# Side-chain swaps in a minibinder against restriction endonuclease subunit S

Our target is restriction endonuclease subunit S from Lactobacillales, or possibly one domain of it. The site is mostly helical, a hydrophobic surface bordered by polar side chains and loops.

Here is the target: MDLPTLTISAGHGWLDQKERFSGNIAGKEQKNYTLLTRGELSYNHGNSKLAKYGAVFQLNDFEEALVPKVYHSFKMVNGNSGLFIEYLFSTKLPDKELRKLISSGARMDGLLNITYNDFVTINLTIPRNKEEQIAIGSFFQELDQLITLQQRELELMRL

And here is our starting minibinder, 69 residues long: MEEDFRRAIRSALMRLFLNRRNSSSSISVEPFQEKAIKAVIKFFKKDNIPLEKILRKIFKRAEEFLDKQ

This is the structural model for those sequences.
Amino acid sequence: MDLPTLTISAGHGWLDQKERFSGNIAGKEQKNYTLLTRGELSYNHGNSKLAKYGAVFQLNDFEEALVPKVYHSFKMVNGNSGLFIEYLFSTKLPDKELRKLISSGARMDGLLNITYNDFVTINLTIPRNKEEQIAIGSFFQELDQLITLQQRELELMRL
Amino acid sequence: MEEDFRRAIRSALMRLFLNRRNSSSSISVEPFQEKAIKAVIKFFKKDNIPLEKILRKIFKRAEEFLDKQ
Repeated sequence: MDLPTLTISAGHGWLDQKERFSGNIAGKEQKNYTLLTRGELSYNHGNSKLAKYGAVFQLNDFEEALVPKVYHSFKMVNGNSGLFIEYLFSTKLPDKELRKLISSGARMDGLLNITYNDFVTINLTIPRNKEEQIAIGSFFQELDQLITLQQRELELMRL
Repeated sequence: MEEDFRRAIRSALMRLFLNRRNSSSSISVEPFQEKAIKAVIKFFKKDNIPLEKILRKIFKRAEEFLDKQ
């Protein structure tokens, strides 16, 4: 059984390439892809209007998936929460640190020139307590669900 | 549109959560709440939607969360 092939959209998160390019992507050679397992994260350093300095997402919906090798894929260490990190990047608060890597002489060609080694050097402010990281991540998940339900209710009222 | 709303709320709440951790003084949600509420009210005022109650629930849950940490 072939693994799903996923890309990162800043606005939608993980996108299944088979649904976007069915027949072409689903059987494509894996030389341009790497394996990502549940709980691991990828940083897509592509510049876009929704994510000026790229986007970070954690893999949760699949046990394993193939993602573009050009992404900076990483795992959390020391028990730190990947869910918390995904939400932290979604706030764009880390953009100040990412911008420093570009202003240090990096060039922008529509794709940010931020290497893996540069990316892992950014200074993030995170809770030392791992339970707090998990609790914050869970809070944002509940918040997202609340917003989605309210938006669905608004759409039904308009119909 | 939905992303701008989610991002604004997430950013305000994340700043609140991280700043409390780095401060010895009590930090309340009111300053971040006002900015987020104004942005949401401005966006949704066109649709006559009573979102003020929803936002108050969100920020009340955030305060309760902080009290438990």

The binder's first helix lies across the target's Tyr87, Phe139 and Phe140, reaching from Asp144 at one end to the Pro127 loop at the other. Its third helix follows the target from Ala135 to Gln150.

All the structures and binding effects I describe come from computational prediction, with no laboratory measurement behind them. Each design makes one swap in the best binder so far, which I call the parent.

## E3D

We begin with E3D, and predicted affinity stays about the same. Glu3, in the binder's first helix, only grazes the target's Gly11. The shorter aspartate keeps the charge and brushes both Gly11 and the target's Leu50. We stay with the starting design.

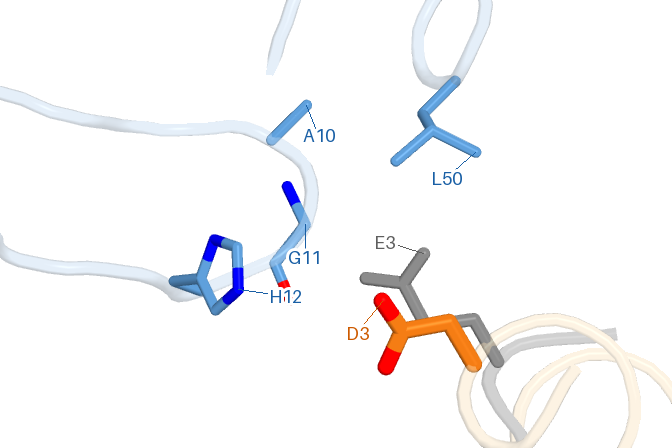
E3D near the target's Gly11 and Leu50, with the old side chain gray, the new one orange and target residues blue. These views use one predicted model apiece and draw its polar contacts as dashes; a bond that most other predictions lack is treated as absent in the text.

## Q33A

Q33A is predicted to strengthen binding. Neither side chain at this second-helix position has a lasting contact with the target. Elsewhere, binder Lys57 gains the target's Leu146, while binder Ala62 loses the target's Phe139. Alanine may stabilize the helix, but the contacts offer no clear explanation. This design becomes the parent.

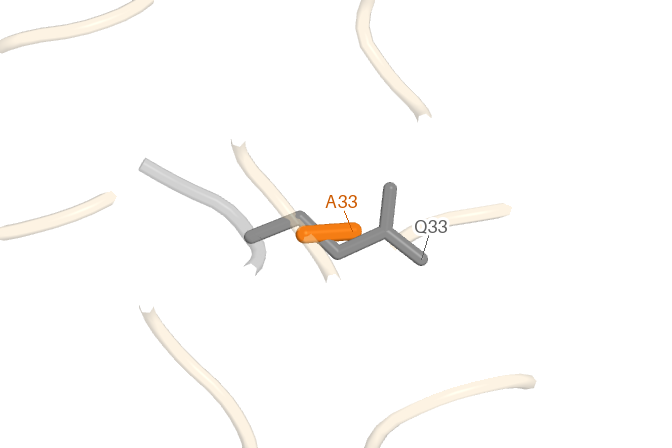
Q33A, with no target residue close enough to draw.

## R10Q

With R10Q, predicted affinity decreases. Arg10, on the binder's first helix, rests against the target's Tyr87 and Phe140 and forms a salt bridge with Asp144. Glutamine keeps Phe140, loses Tyr87 and offers Asp144 only a hydrogen bond. I infer that arginine's charge and reach matter here.

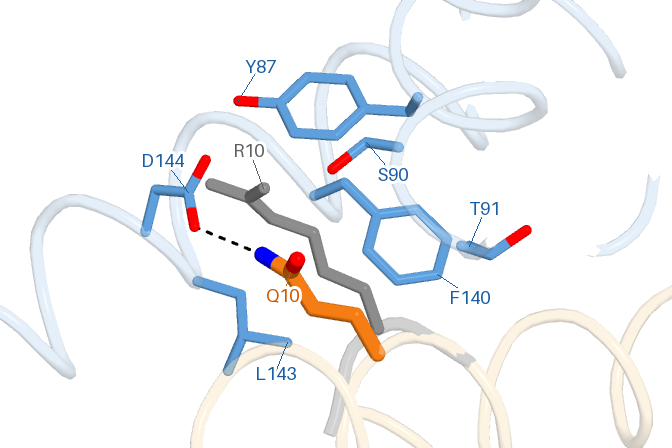
R10Q among the target's Tyr87, Phe140 and Asp144.

## I58V

Trimming the third helix with I58V makes little difference to the prediction. Valine is a carbon smaller than isoleucine, yet still reaches the target's Leu143 and Ile147, so either seems adequate for this hydrophobic patch. The parent keeps isoleucine.

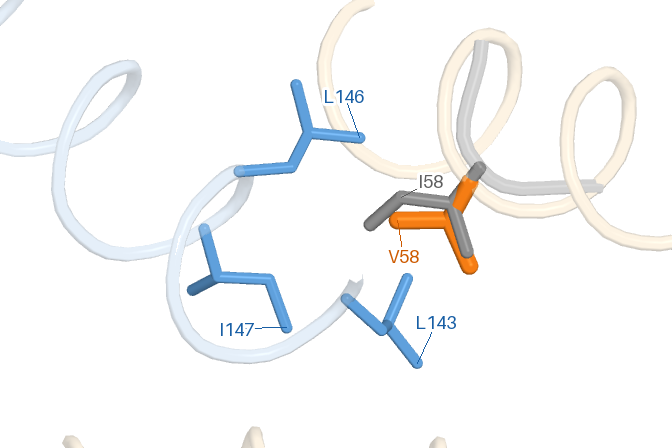
I58V beside the target's Leu143, Leu146 and Ile147.

## L51M

The calculation is indifferent to L51M. Leu51, in the binder's third helix, just skims the target's Leu154, and the more flexible methionine finds no regular partner. There seems to be little at stake here, and leucine stays.

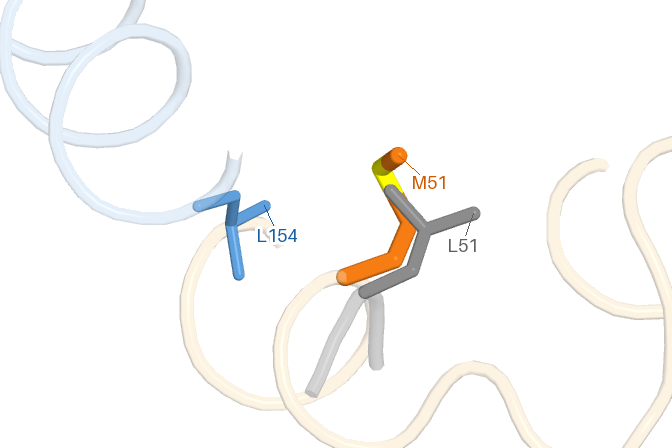
L51M near the target's Leu154.

## D4S

D4S leaves modelled binding essentially unchanged. Asp4, early in the binder's first helix, has only a glancing contact with the target's Leu50. Serine gives up that contact and the negative charge at no evident cost, and is not carried forward.

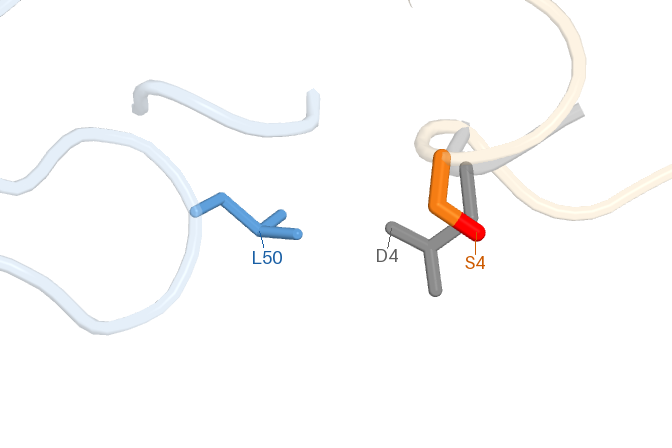
D4S near the target's Leu50.

## D4E

At the same position, D4E also holds predicted affinity level. Glutamate keeps the charge and adds length, but settles on nothing in the target. Taken with serine, this suggests a tolerant position at the edge of the interface. We keep aspartate.

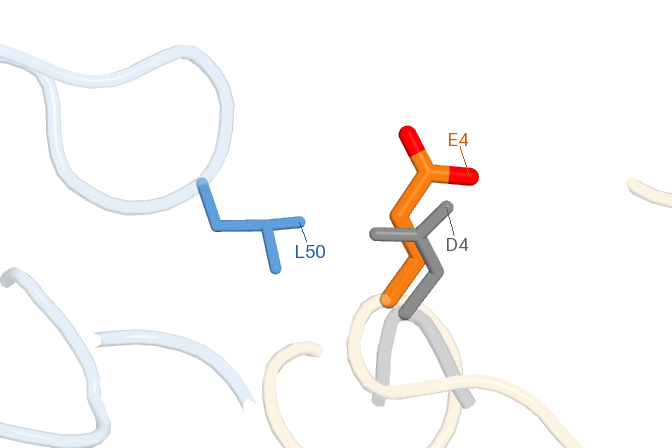
D4E alongside the target's Leu50.

## F17L

F17L is disfavored by the calculation. Phe17, on the binder's first helix, nestles against the target's Ile136, Phe139 and Phe140. Leucine reaches the same residues, though binder Met14 loses its contact with Ile136. Probably the broad aromatic ring fills this space better, so having the same neighbors need not mean fitting equally well.

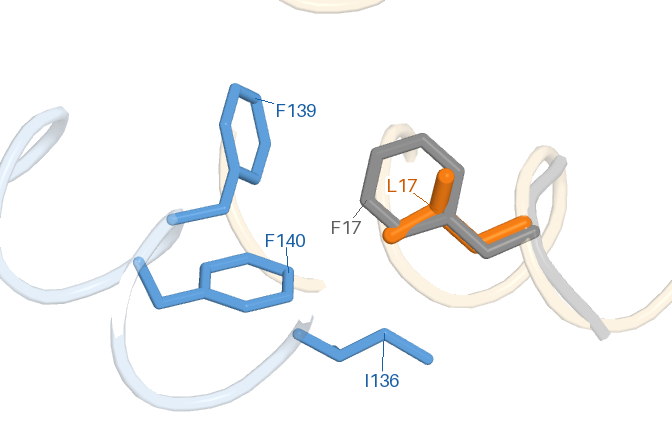
F17L against the target's Ile136, Phe139 and Phe140.

## N48H

Predicted binding hardly moves with N48H. Asn48 sits in a binder loop and makes faint contact with the target's Leu154. Histidine brings a ring but no persistent interaction, and the parent stands.

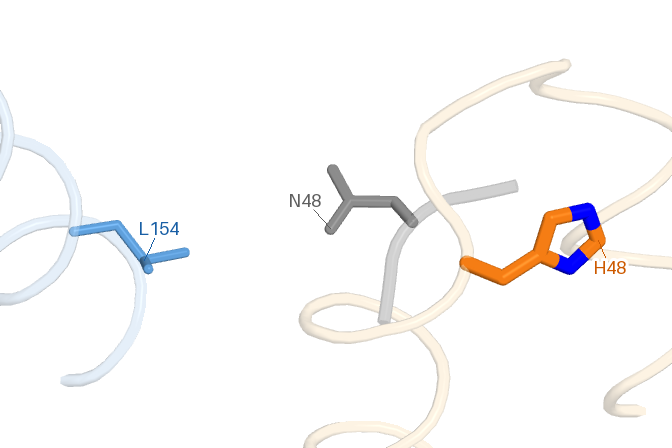
N48H near the target's Leu154.

## F65I

F65I is predicted to weaken binding. Phe65, late in the binder's third helix, covers the target's Ala135, Ile136 and Phe139. Isoleucine loses Phe139, and contacts shift well beyond the swap, with binder Arg21 leaving the target's Pro127, for example. The contact between aromatic rings may help seat the whole binder.

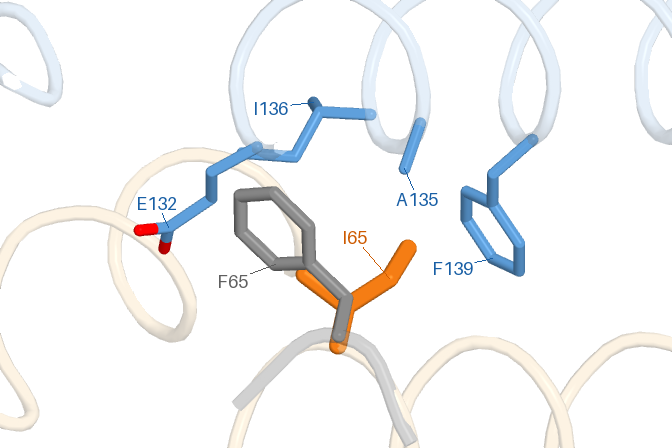
F65I by the target's Ala135, Ile136 and Phe139, with the old binder overlaid on the new pose.

## I54Y

Predicted affinity decreases with I54Y. From the third helix, binder Ile54 meets the target's Gln150 and Leu154. Tyrosine keeps only Gln150, and binder Pro50 loses Leu154 as well. The larger ring presumably fits this spot less well than a compact aliphatic side chain.

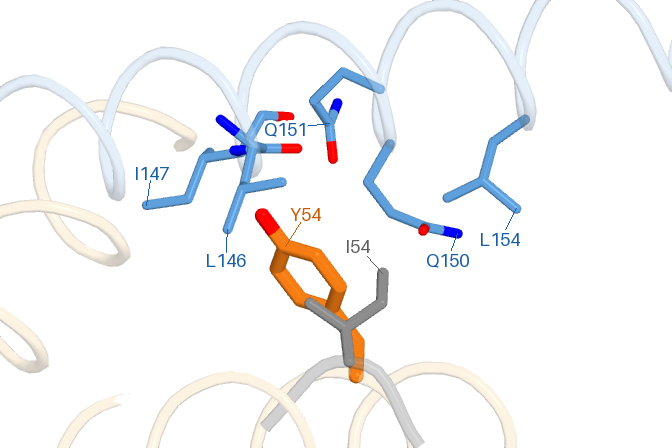
I54Y near the target's Leu146, Gln150 and Leu154.

## L18R

L18R brings a large decrease in predicted affinity. Leu18, in the binder's first helix, leans on the target's Pro127. With arginine, the binder cannot be placed reliably, so I have no new contacts to describe. A likely cause is the cost of putting a long, charged side chain into hydrophobic surroundings.

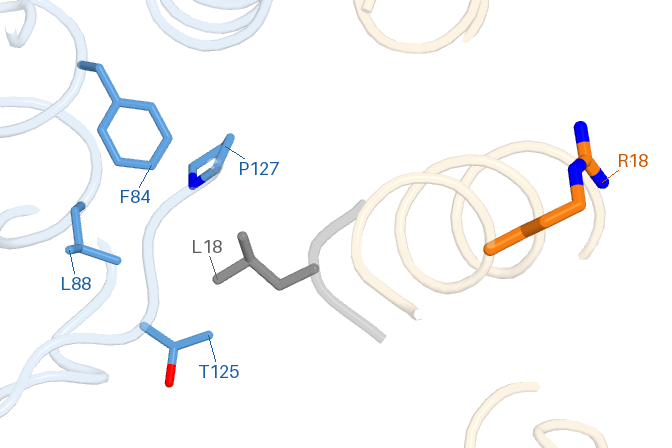
L18R overlaid on the parent's pose, near the target's Phe84, Leu88 and Pro127.

## R21A

With R21A, predicted affinity increases. In the parent's first helix, Arg21 touches the target's Pro127 and forms a salt bridge with Glu132. Alanine keeps only Pro127, but binder Leu18 now reaches the target's Ile126, and binder Arg61 the target's Phe139. Perhaps a small side chain lets the binder settle against the loop, which outweighs the lost salt bridge. We carry R21A forward with Q33A.

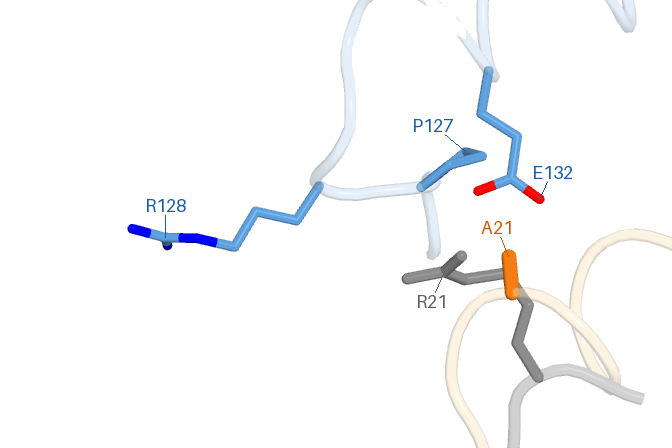
R21A beside the target's Pro127, Arg128 and Glu132.

## V40F

The calculation favors V40F. Neither valine nor phenylalanine at this second-helix position engages the target consistently, so the contacts don't explain the gain. The larger side chain might improve packing within the binder. V40F joins Q33A/R21A in the parent.

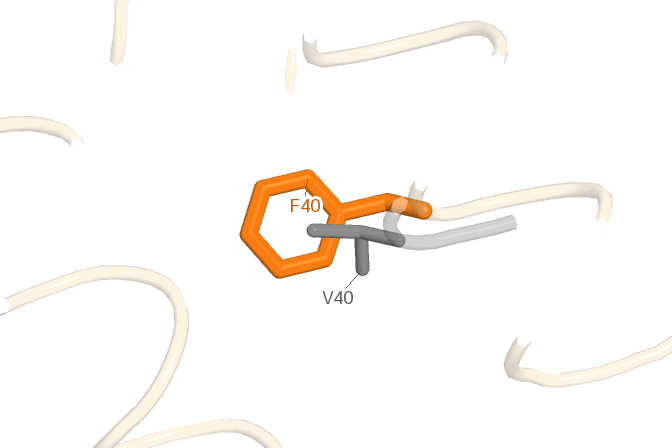
V40F, with no target residue within drawing distance.

## R7Y

R7Y is expected to weaken binding. Arg7, on the binder's first helix, lies along the target's Thr91 and Lys92, and tyrosine does too. One turn away, however, binder Arg10 loses a hydrogen bond to the target's Ser90. The rigid ring may disturb an arrangement that flexible arginine allows.

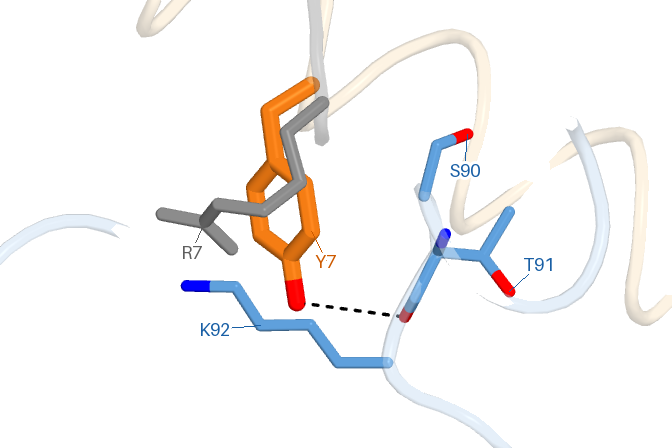
R7Y next to the target's Ser90, Thr91 and Lys92.

## S25T

S25T is neutral in the calculation. It adds a methyl group in a binder loop, where neither serine nor threonine stays in touch with the target. The parent is unchanged.

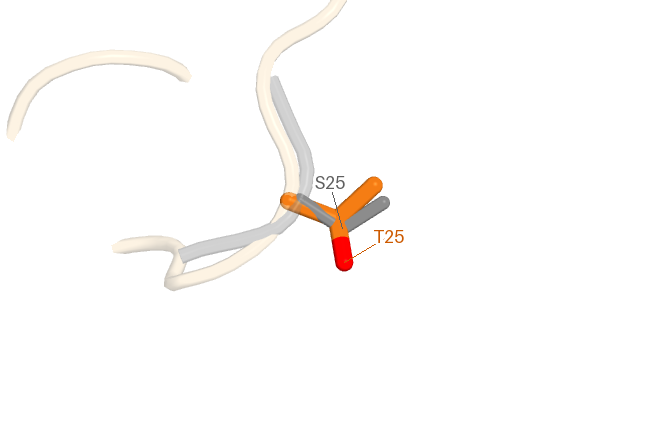
S25T, with no target residue near enough to show.

## S11A

Computed affinity is about the same after S11A. Ser11, in the binder's first helix, brushes the target's Thr91 and Leu93, while alanine sits more firmly against Thr91. That small contact brings no clear benefit, so serine remains.

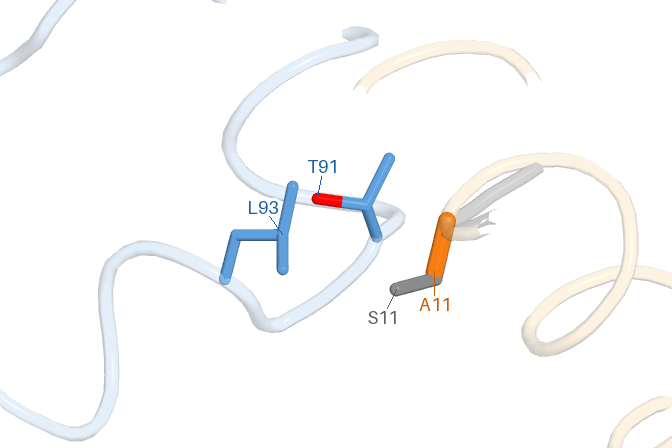
S11A by the target's Thr91 and Leu93.

## R10F

The calculation disfavors R10F. Phenylalanine keeps the target's Tyr87 and Phe140 and adds Leu143 and Ile147, but gives up arginine's salt bridge to Asp144 and hydrogen bond to Ser90. Binder Arg6 also loses its hydrogen bond to the Asp144 backbone. As with glutamine, losing the charge pair seems costly, and extra hydrophobic contact does not make up for it.

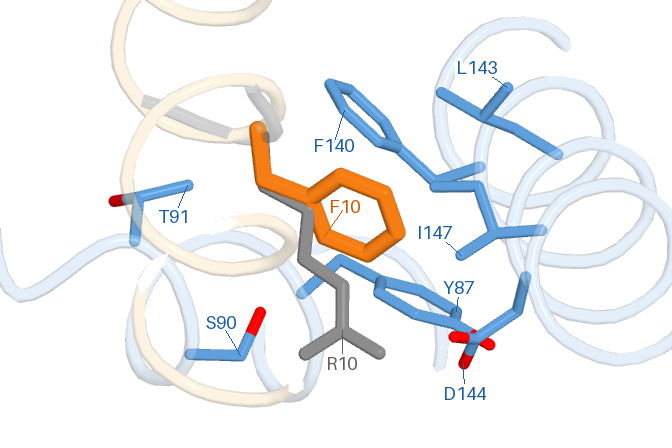
R10F among the target's Tyr87, Ser90, Phe140 and Asp144.

## N22P

N22P lowers predicted affinity. Asn22, near the end of the binder's first helix, lightly touches the target's loop from Thr125 to Arg128. Proline loses those contacts, while binder Leu18 and Ala21 part from the target's Ile126 and Pro127, respectively. Lacking a backbone amide hydrogen, proline probably distorts the helix end that holds them there.

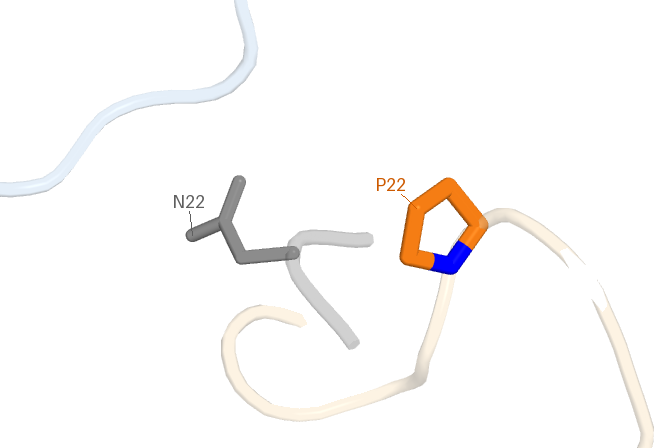
N22P, with the old binder overlaid on the new pose and no target residue close enough to draw.

## R21A/Q33A/V40F

The best design overall carries R21A/Q33A/V40F. It is predicted to bind far more strongly than the start, and its interface is modelled with confidence.

Here is its sequence: MEEDFRRAIRSALMRLFLNRANSSSSISVEPFAEKAIKAFIKFFKKDNIPLEKILRKIFKRAEEFLDKQ

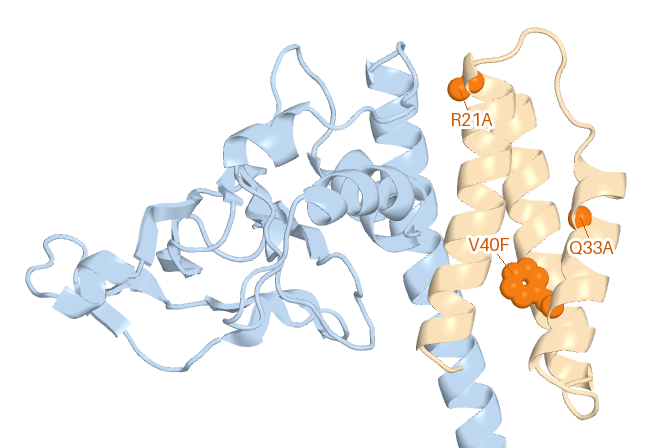
The final complex, with the target pale blue, the binder pale orange and the R21A/Q33A/V40F side chains as orange spheres.

So what does this target want? The predictions favor a hydrophobic face on the binder's first helix, where Leu13, Met14, Phe17 and Leu18 cover the target's surface around Phe84, Ile136, Phe139 and Phe140. Beside it, binder Arg6 and Arg10 pair with the target's Asp144. Of these binder residues, Arg6, Leu13 and Met14 are never swapped, so their case rests on contacts alone.

Within the binder, the calculation prefers arginine at positions 7 and 10, aromatic rings at 17 and 65, leucine at 18 and a small residue at 21. Compact aliphatic side chains suit 54 and 58. Away from the interface, it favors alanine at 33 and phenylalanine at 40, possibly for the fold's sake, while most swaps at the fringe change little.

The predictions argue against neutralizing binder position 10, trading the rings at 17 or 65 for smaller aliphatic groups, placing tyrosine at 7 or 54 or proline at 22, and above all putting arginine at 18.